The nanobody in this run covered a mixed surface on YtxJ, a bacillithiol system protein from Fodinibius: one face of a helix, the loop leading into it, and a stretch of loop near the start of the chain. All the structures and outcomes here are computed, plausible but never checked by experiment.

Target sequence: MGLFDSIKGAFSGPEPADCWHVLEKPEEVSDVAEASRTSPQLIYKHSYRCATCLFARQRIEDIADDIRKKATLHFVDVLARRPVSDRITEMLAVRHESPQLLLLYRGKVVWHASHGAIKADAVLSELKKLDVPVDT

Starting nanobody: QVQLQESGGGLVQPGGSLRLSCAASGSILSNYPMGWYRQAPGKQRELVAAIDEDGNPPYADSVKGRFTISRDNAKNTVYLQMNSLKPEDTAVYYCTAINLLRSGWYWGQGTQVTVSS

The predicted pose of the binder on its target:
Amino acid sequence: MGLFDSIKGAFSGPEPADCWHVLEKPEEVSDVAEASRTSPQLIYKHSYRCATCLFARQRIEDIADDIRKKATLHFVDVLARRPVSDRITEMLAVRHESPQLLLLYRGKVVWHASHGAIKADAVLSELKKLDVPVDT
Amino acid sequence: QVQLQESGGGLVQPGGSLRLSCAASGSILSNYPMGWYRQAPGKQRELVAAIDEDGNPPYADSVKGRFTISRDNAKNTVYLQMNSLKPEDTAVYYCTAINLLRSGWYWGQGTQVTVSS
């Protein structure tokens, strides 16, 4: 039993915000890669035991509205969903880190960042580089 | 059950220092992050500093170099040393801890820090 109710409103708690599509099963990683063939996909690996992850998550959530204009955001709890995290590493061939953000487009990882390199301006800049057609 | 008790807030002049303490009751947090958030009047809560079992705690850019978070595992206590305080640091400071329970996110009651000339 938690001693404090979740604070409603503008404050991020341990549960992912509504901007995330939470990945629960390793099969979903293949679905994300397939979706990336036509639309950019961001996969964020989060550890609830990692202080740096708290900051990285906050940075991403602060710009989520801008991100979602171009990309779908996916959240992985790497402790509770180890098979999902392992599948990402196996399929996308990027060494596992947490926090880690991977940008997929056209079935490939086109950019990734870990730890302090996960910055709002870097994410938005990488999304801008992708020449994604508006509604084809 | 877990309770967090903050202490060490107060009124201080610009350039001064304060040390906040957060004592956690129970043995809840050996491997999970603890942190400090602050909320100034009319603003959203802001993550200031966090610490886990690694030795390199992250900080908000606005406090980096001035604030230091530390942890005494024997006392189940987290500290925030705040140096070179500015009026912009005026806020209620909240201690927080991540609970292993599925929906747990724990907050203290907060301690007021006021930096005023």

Numbering is sequential along each chain, not an antibody scheme. Every change was made in the binder and compared with the best design so far.

## Mutant 1: N31->G and G104->T

For N31->G with G104->T, predicted binding was steady. Before and after, CDR1 position 31 only grazed target R49, and CDR3 position 104 only grazed target P14. The starting design stayed.

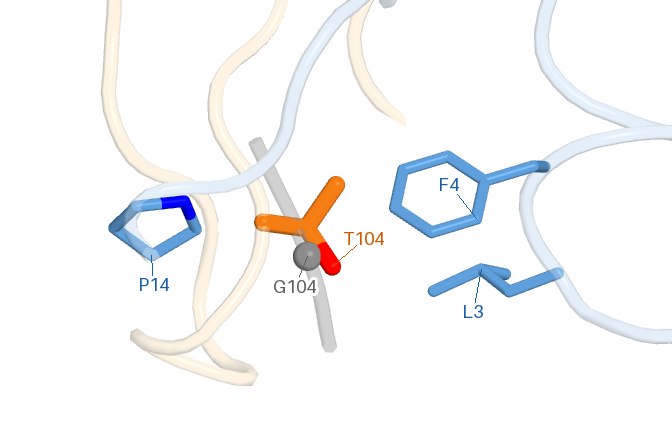
G104->T near target L3, F4 and P14, with the old side chain gray, the new one orange and target residues blue. Dashes in these pictures mark polar contacts in a single prediction; the text counts only contacts that most of the models share.

## Mutant 2: A50->M and I51->K

Introducing A50->M and I51->K into CDR2 left predicted affinity essentially unchanged. Methionine extended alanine's contact with target A51 to L54 and F55, while lysine had no lasting contact. The extra packing brought no net gain, and neither change was kept.

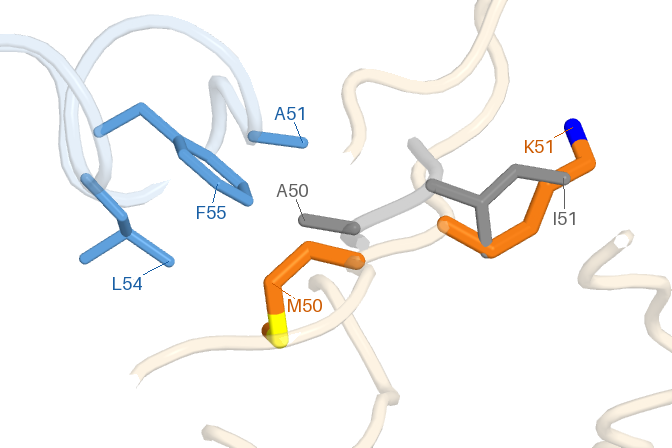
A50->M and I51->K beside target A51, L54 and F55.

## Mutant 3: D52->E

After D52->E, modelled affinity held. The longer CDR2 acid preserved the hydrogen bond to the backbone of target A51 and also reached C50 as the pose shifted. Either acid apparently suited this spot, and aspartate stayed.

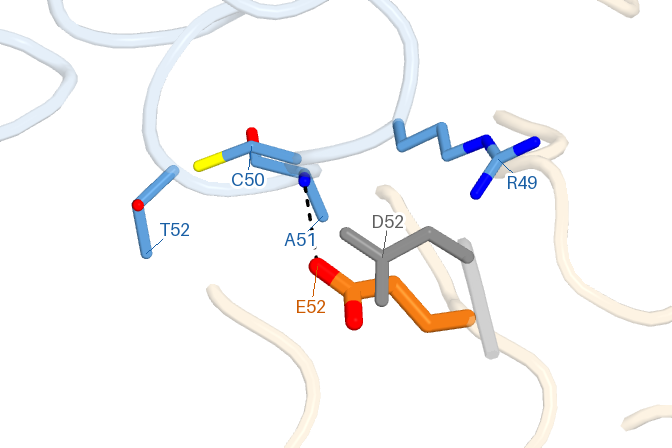
D52->E beside target R49, C50, A51 and T52.

## Mutant 4: P58->M and R102->K

The P58->M and R102->K changes hurt predicted binding badly. Proline in CDR2 had rested on target A51 and F55, while arginine in CDR3 had hardly reached target E15. The mutant, which was dropped, had no reliable pose to explain the loss.

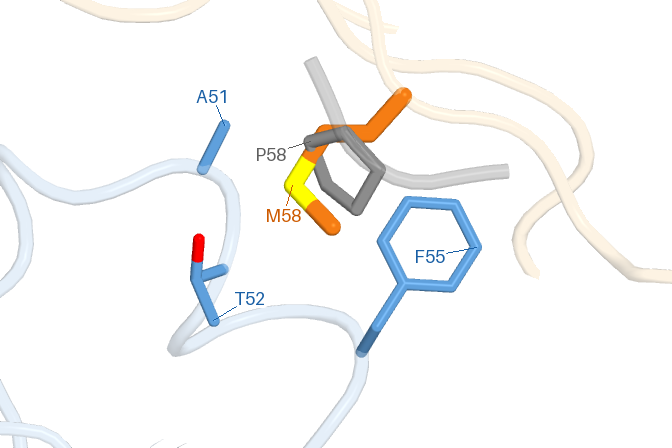
P58->M with target A51, T52 and F55.

## Mutant 5: P58->A

For P58->A alone, predicted binding was lower. Alanine still touched target A51 and F55 and added T52, but the binder shifted and its D52 lost the hydrogen bond to target A51. A new salt bridge from binder E53 to target R49 did not compensate. Proline stayed, its rigid ring perhaps helping to position CDR2.

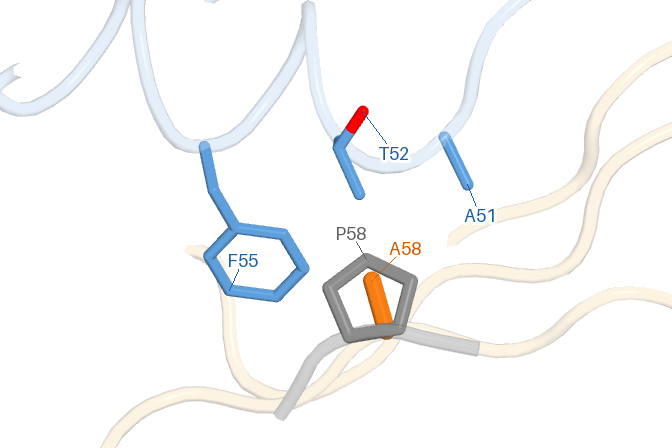
P58->A against target A51, T52 and F55.

## Mutant 6: I98->V and W105->Y

Introducing I98->V and W105->Y into CDR3 increased predicted affinity. Valine kept isoleucine's contact with target Y48 but gave up L54. Tryptophan had lain against target G13, P14 and L54. In a shifted pose, tyrosine packed on S12, Y48 and L54, with hydrogen bonds to H46 and, backbone to backbone, S12.

A ring carrying a hydroxyl plausibly suits this partly polar patch, though neither change was tested alone. This became the best design so far.

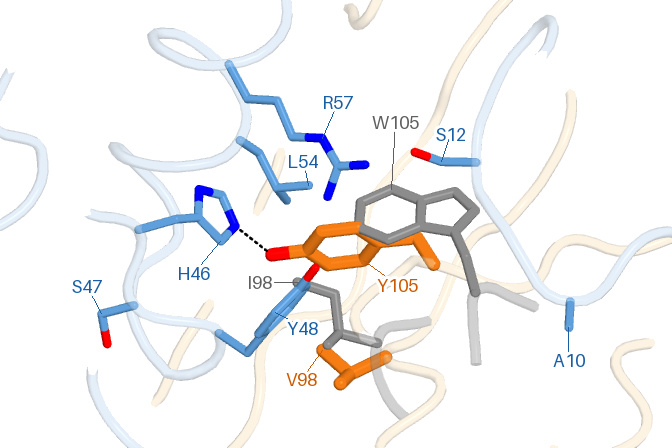
W105->Y and I98->V near target S12, H46, Y48 and L54, with the old binder laid onto the new pose.

## Mutant 7: P58->N and Y106->P

As a result of P58->N and Y106->P, modelled affinity decreased. Asparagine kept only F55 of proline's target partners, losing A51 and T52, and CDR3 position 106 lost its faint touch on the early loop. The binder moved, and its D52 again let go of target A51. Both changes were discarded.

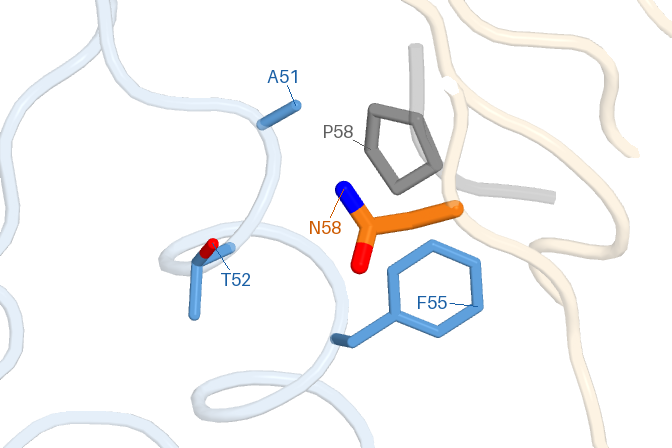
P58->N beside target A51, T52 and F55.

## Mutant 8: P33->I and D52->E

The P33->I and D52->E changes helped predicted binding. In CDR1, isoleucine kept target R49 and A51, trading Y48 and L54 for C50. Glutamate retained the bond to the target A51 backbone and added C50. The pose shifted, and binder framework residue Y37 settled on target S12 and G13, hydrogen bonding to the G13 backbone.

D52->E had been neutral earlier, which hints at position 33 or the combination as the cause. Both changes were carried forward.

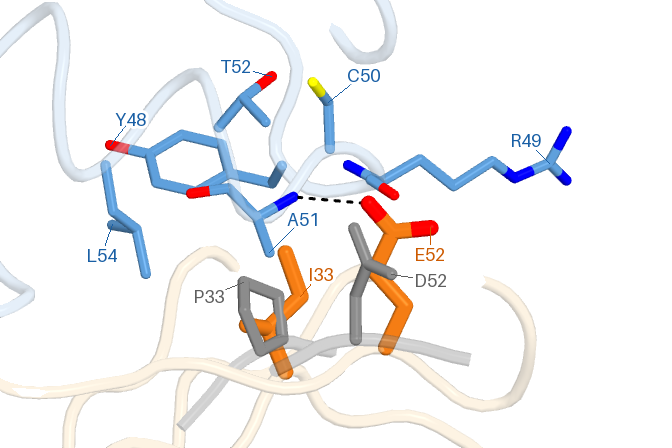
P33->I and D52->E around target Y48, R49, C50, A51 and L54.

## Mutant 9: E52->L and T96->L

For E52->L with T96->L, predicted binding was much lower. Leucine's side chain cannot hydrogen bond, and at 52 it only skimmed target R49 and A51. In CDR3, position 96 lost its contact with target P14, and the shifted pose pulled binder Y37 off target S12 and G13. Either change could have been responsible, and neither was kept.

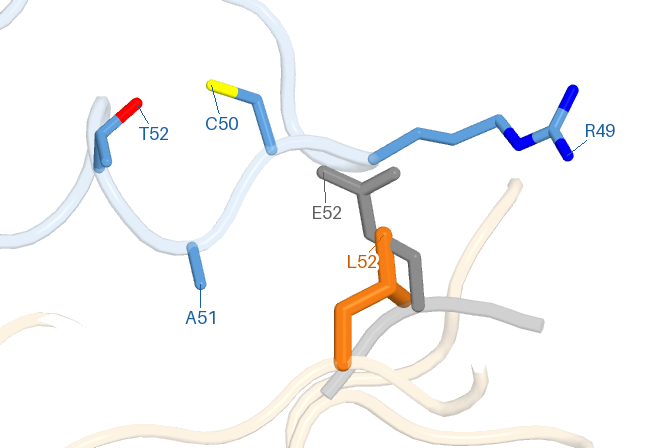
E52->L near target R49, C50, A51 and T52.

## Mutant 10: I33->L

Introducing I33->L increased modelled affinity. Isoleucine had touched target R49, C50 and A51, whereas leucine packed on A51 and L54. Leucine branches farther from the backbone, which probably fitted these nonpolar helix residues better. This became the best design so far.

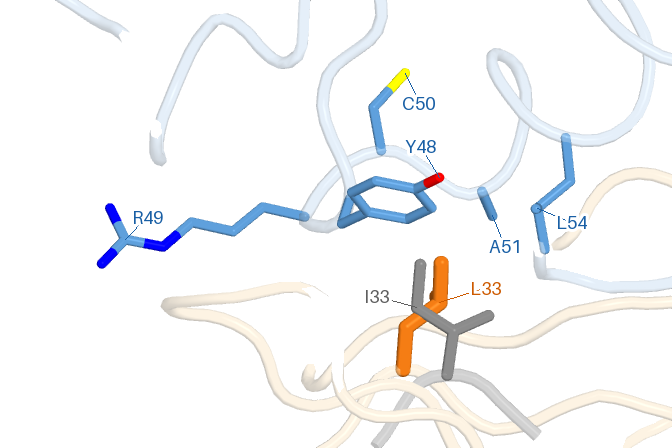
I33->L among target R49, C50, A51 and L54.

## Mutant 11: T96->M and N99->V

As a result of T96->M and N99->V, predicted affinity fell. Methionine gave up threonine's packing on target P14 and hardly reached L54, while CDR3 position 99 lost a marginal contact with target Y48. As in mutant 9, a larger residue at 96 came with a shifted pose and the loss of binder Y37's hold, suggesting limited room there. The pair was dropped.

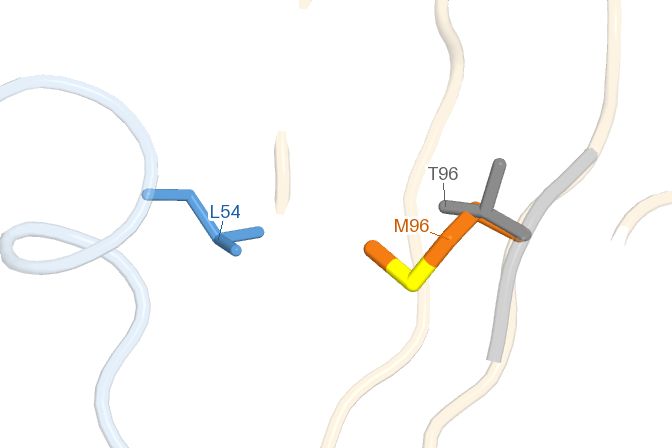
T96->M near target L54, with the old binder laid onto the new pose.

## Mutant 12: Y59->G and L101->F

The Y59->G and L101->F changes were neutral for predicted binding. Tyrosine in CDR2 had only brushed target F55, and leucine in CDR3 target R49. Neither replacement made a lasting contact. Binder E53 gained a salt bridge to target R49 and binder P58 lost target F55, but the best design so far stood.

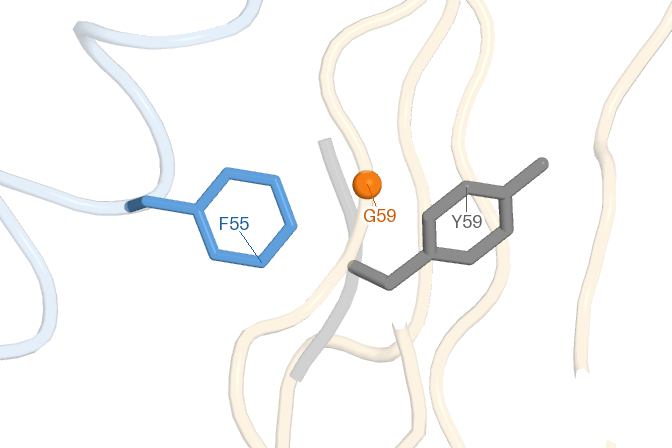
Y59->G beside target F55.

## Mutant 13: L100->Y and L101->G

For L100->Y with L101->G, modelled binding was steady. In CDR3, tyrosine added target Y48 to leucine's contact with R49, while glycine just skirted target L79 and A80. This edge of the interface seemed tolerant, and both leucines stayed.

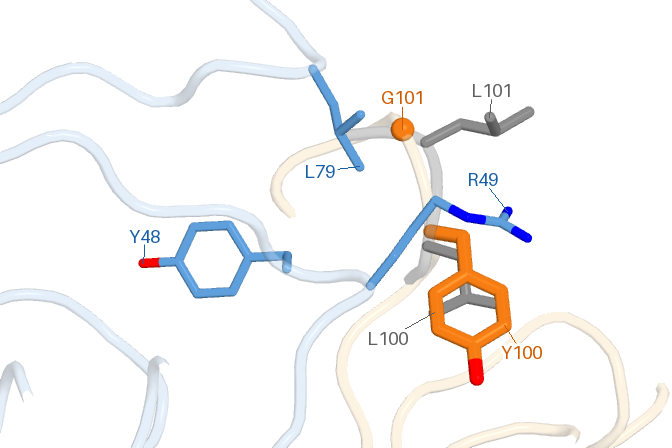
L100->Y and L101->G near target Y48, R49 and L79.

## Mutant 14: Y59->L and L101->F

Introducing Y59->L and L101->F left predicted affinity about the same. Like the residues they replaced, leucine only grazed target F55 and phenylalanine target R49. Both positions looked peripheral, and neither change was adopted.

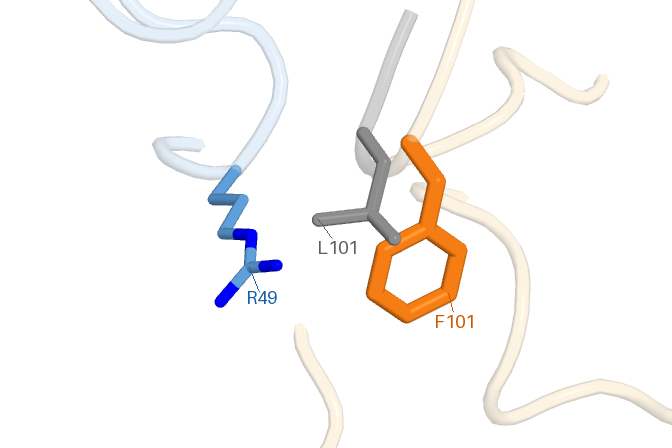
L101->F beside target R49.

## Mutant 15: E52->Y and Y59->W

As a result of E52->Y and Y59->W, predicted affinity decreased. Tyrosine packed on target R49 but gave up C50, A51 and the backbone hydrogen bond, while tryptophan stayed at the fringe of target F55. Since 59 had tolerated other changes, losing the acid was the likelier cause. Glutamate stayed, as did Y59.

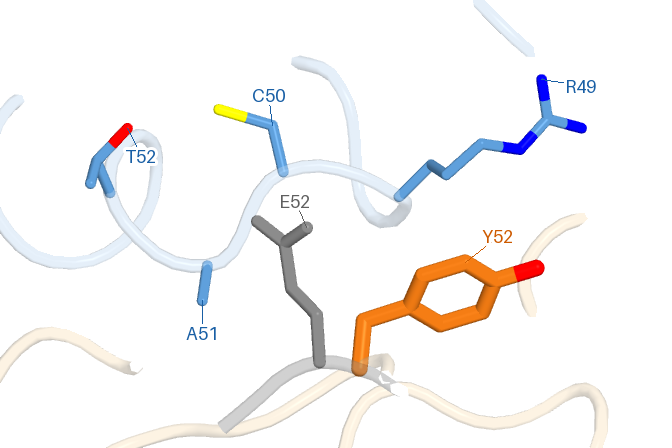
E52->Y near target R49, C50, A51 and T52.

## Mutant 16: P58->V and Y105->N

The P58->V and Y105->N changes hurt modelled binding. Valine kept target A51 and F55 but lost T52. Tyrosine, which by now packed on target P14, E15 and Y48 and hydrogen bonded to Y48, gave way to an asparagine touching only P14. The pose moved, breaking hydrogen bonds from binder Y37 and R45 to the target's early loop. Both changes were rejected.

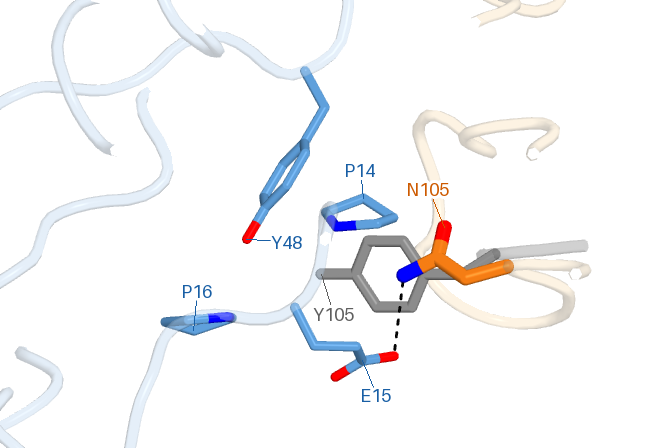
Y105->N beside target P14, E15, P16 and Y48.

## Mutant 17: L33->W and L100->Q

For L33->W with L100->Q, predicted binding was far lower. Tryptophan met target A51 and L54 as leucine had, while glutamine largely lost the packing on target R49. Binder Y37 and R45 again lost their hydrogen bonds in a shifted pose. The bulky ring may have wedged the binder aside, though the changes were not separated. Neither was kept.

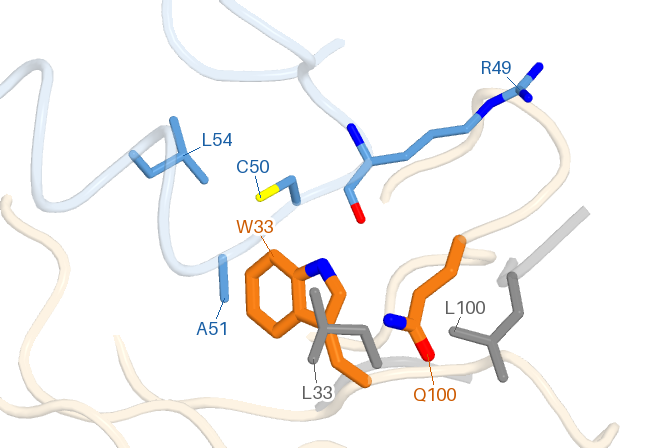
L33->W and L100->Q near target R49, C50, A51 and L54, with the old binder laid onto the new pose.

## Mutant 18: Y105->T

Introducing Y105->T decreased predicted affinity. Threonine still touched target P14 and E15 but lost both the packing and the hydrogen bond with Y48, probably because it is too short. A new salt bridge from binder R102 to target D77 did not make up for that, so tyrosine stayed.

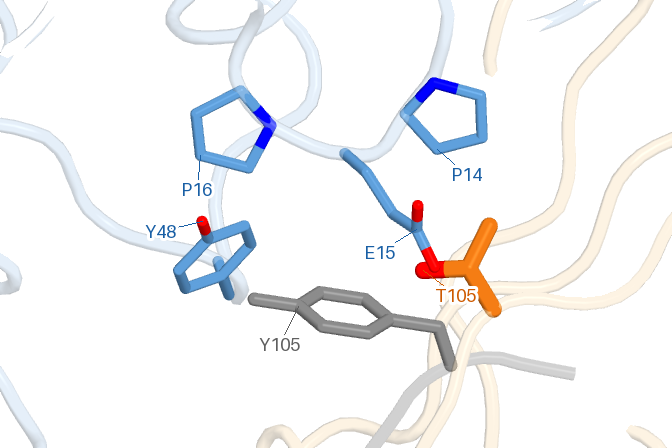
Y105->T beside target P14, E15, P16 and Y48.

## What this target wants

The best design overall was mutant 10, carrying P33->L, D52->E, I98->V and W105->Y. It was predicted to bind far better than the start, with a confidently modelled interface.

Final nanobody: QVQLQESGGGLVQPGGSLRLSCAASGSILSNYLMGWYRQAPGKQRELVAAIEEDGNPPYADSVKGRFTISRDNAKNTVYLQMNSLKPEDTAVYYCTAVNLLRSGYYWGQGTQVTVSS

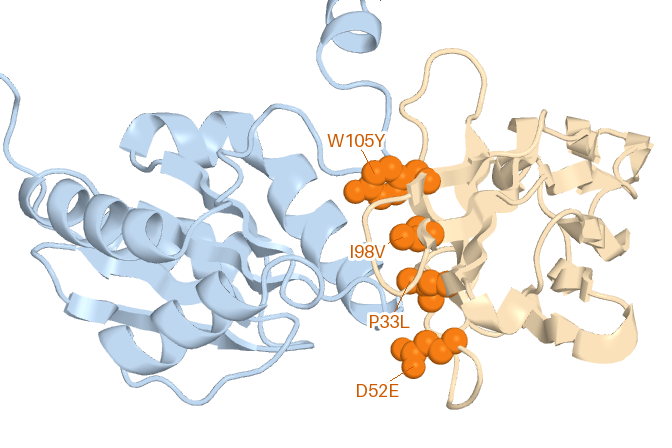
The final complex, with the target pale blue, the binder pale orange and side chains that differ from the start as orange spheres.

At the target's helix, the predictions favored a mid-sized nonpolar side chain at binder position 33, with leucine best, against target A51 and L54. They also favored an acid at 52 to bond with the target A51 backbone, and proline at 58 against target A51, T52 and F55.

At the loops, they favored tyrosine at binder position 105, spanning target P14 and Y48, with the compact T96 and V98 alongside. Binder framework residues Y37 and R45 bonded to the backbone of target G13 and S12, and predicted binding fell whenever Y37's bond was lost.

The predictions argued against replacing binder P58 or shortening 105 and, less certainly because those changes came in pairs, against removing the acid at 52, placing tryptophan at 33 or enlarging 96. Changes at binder positions 31, 59, 101 and 104 appeared to matter little, and no mutant that added a salt bridge improved predicted binding.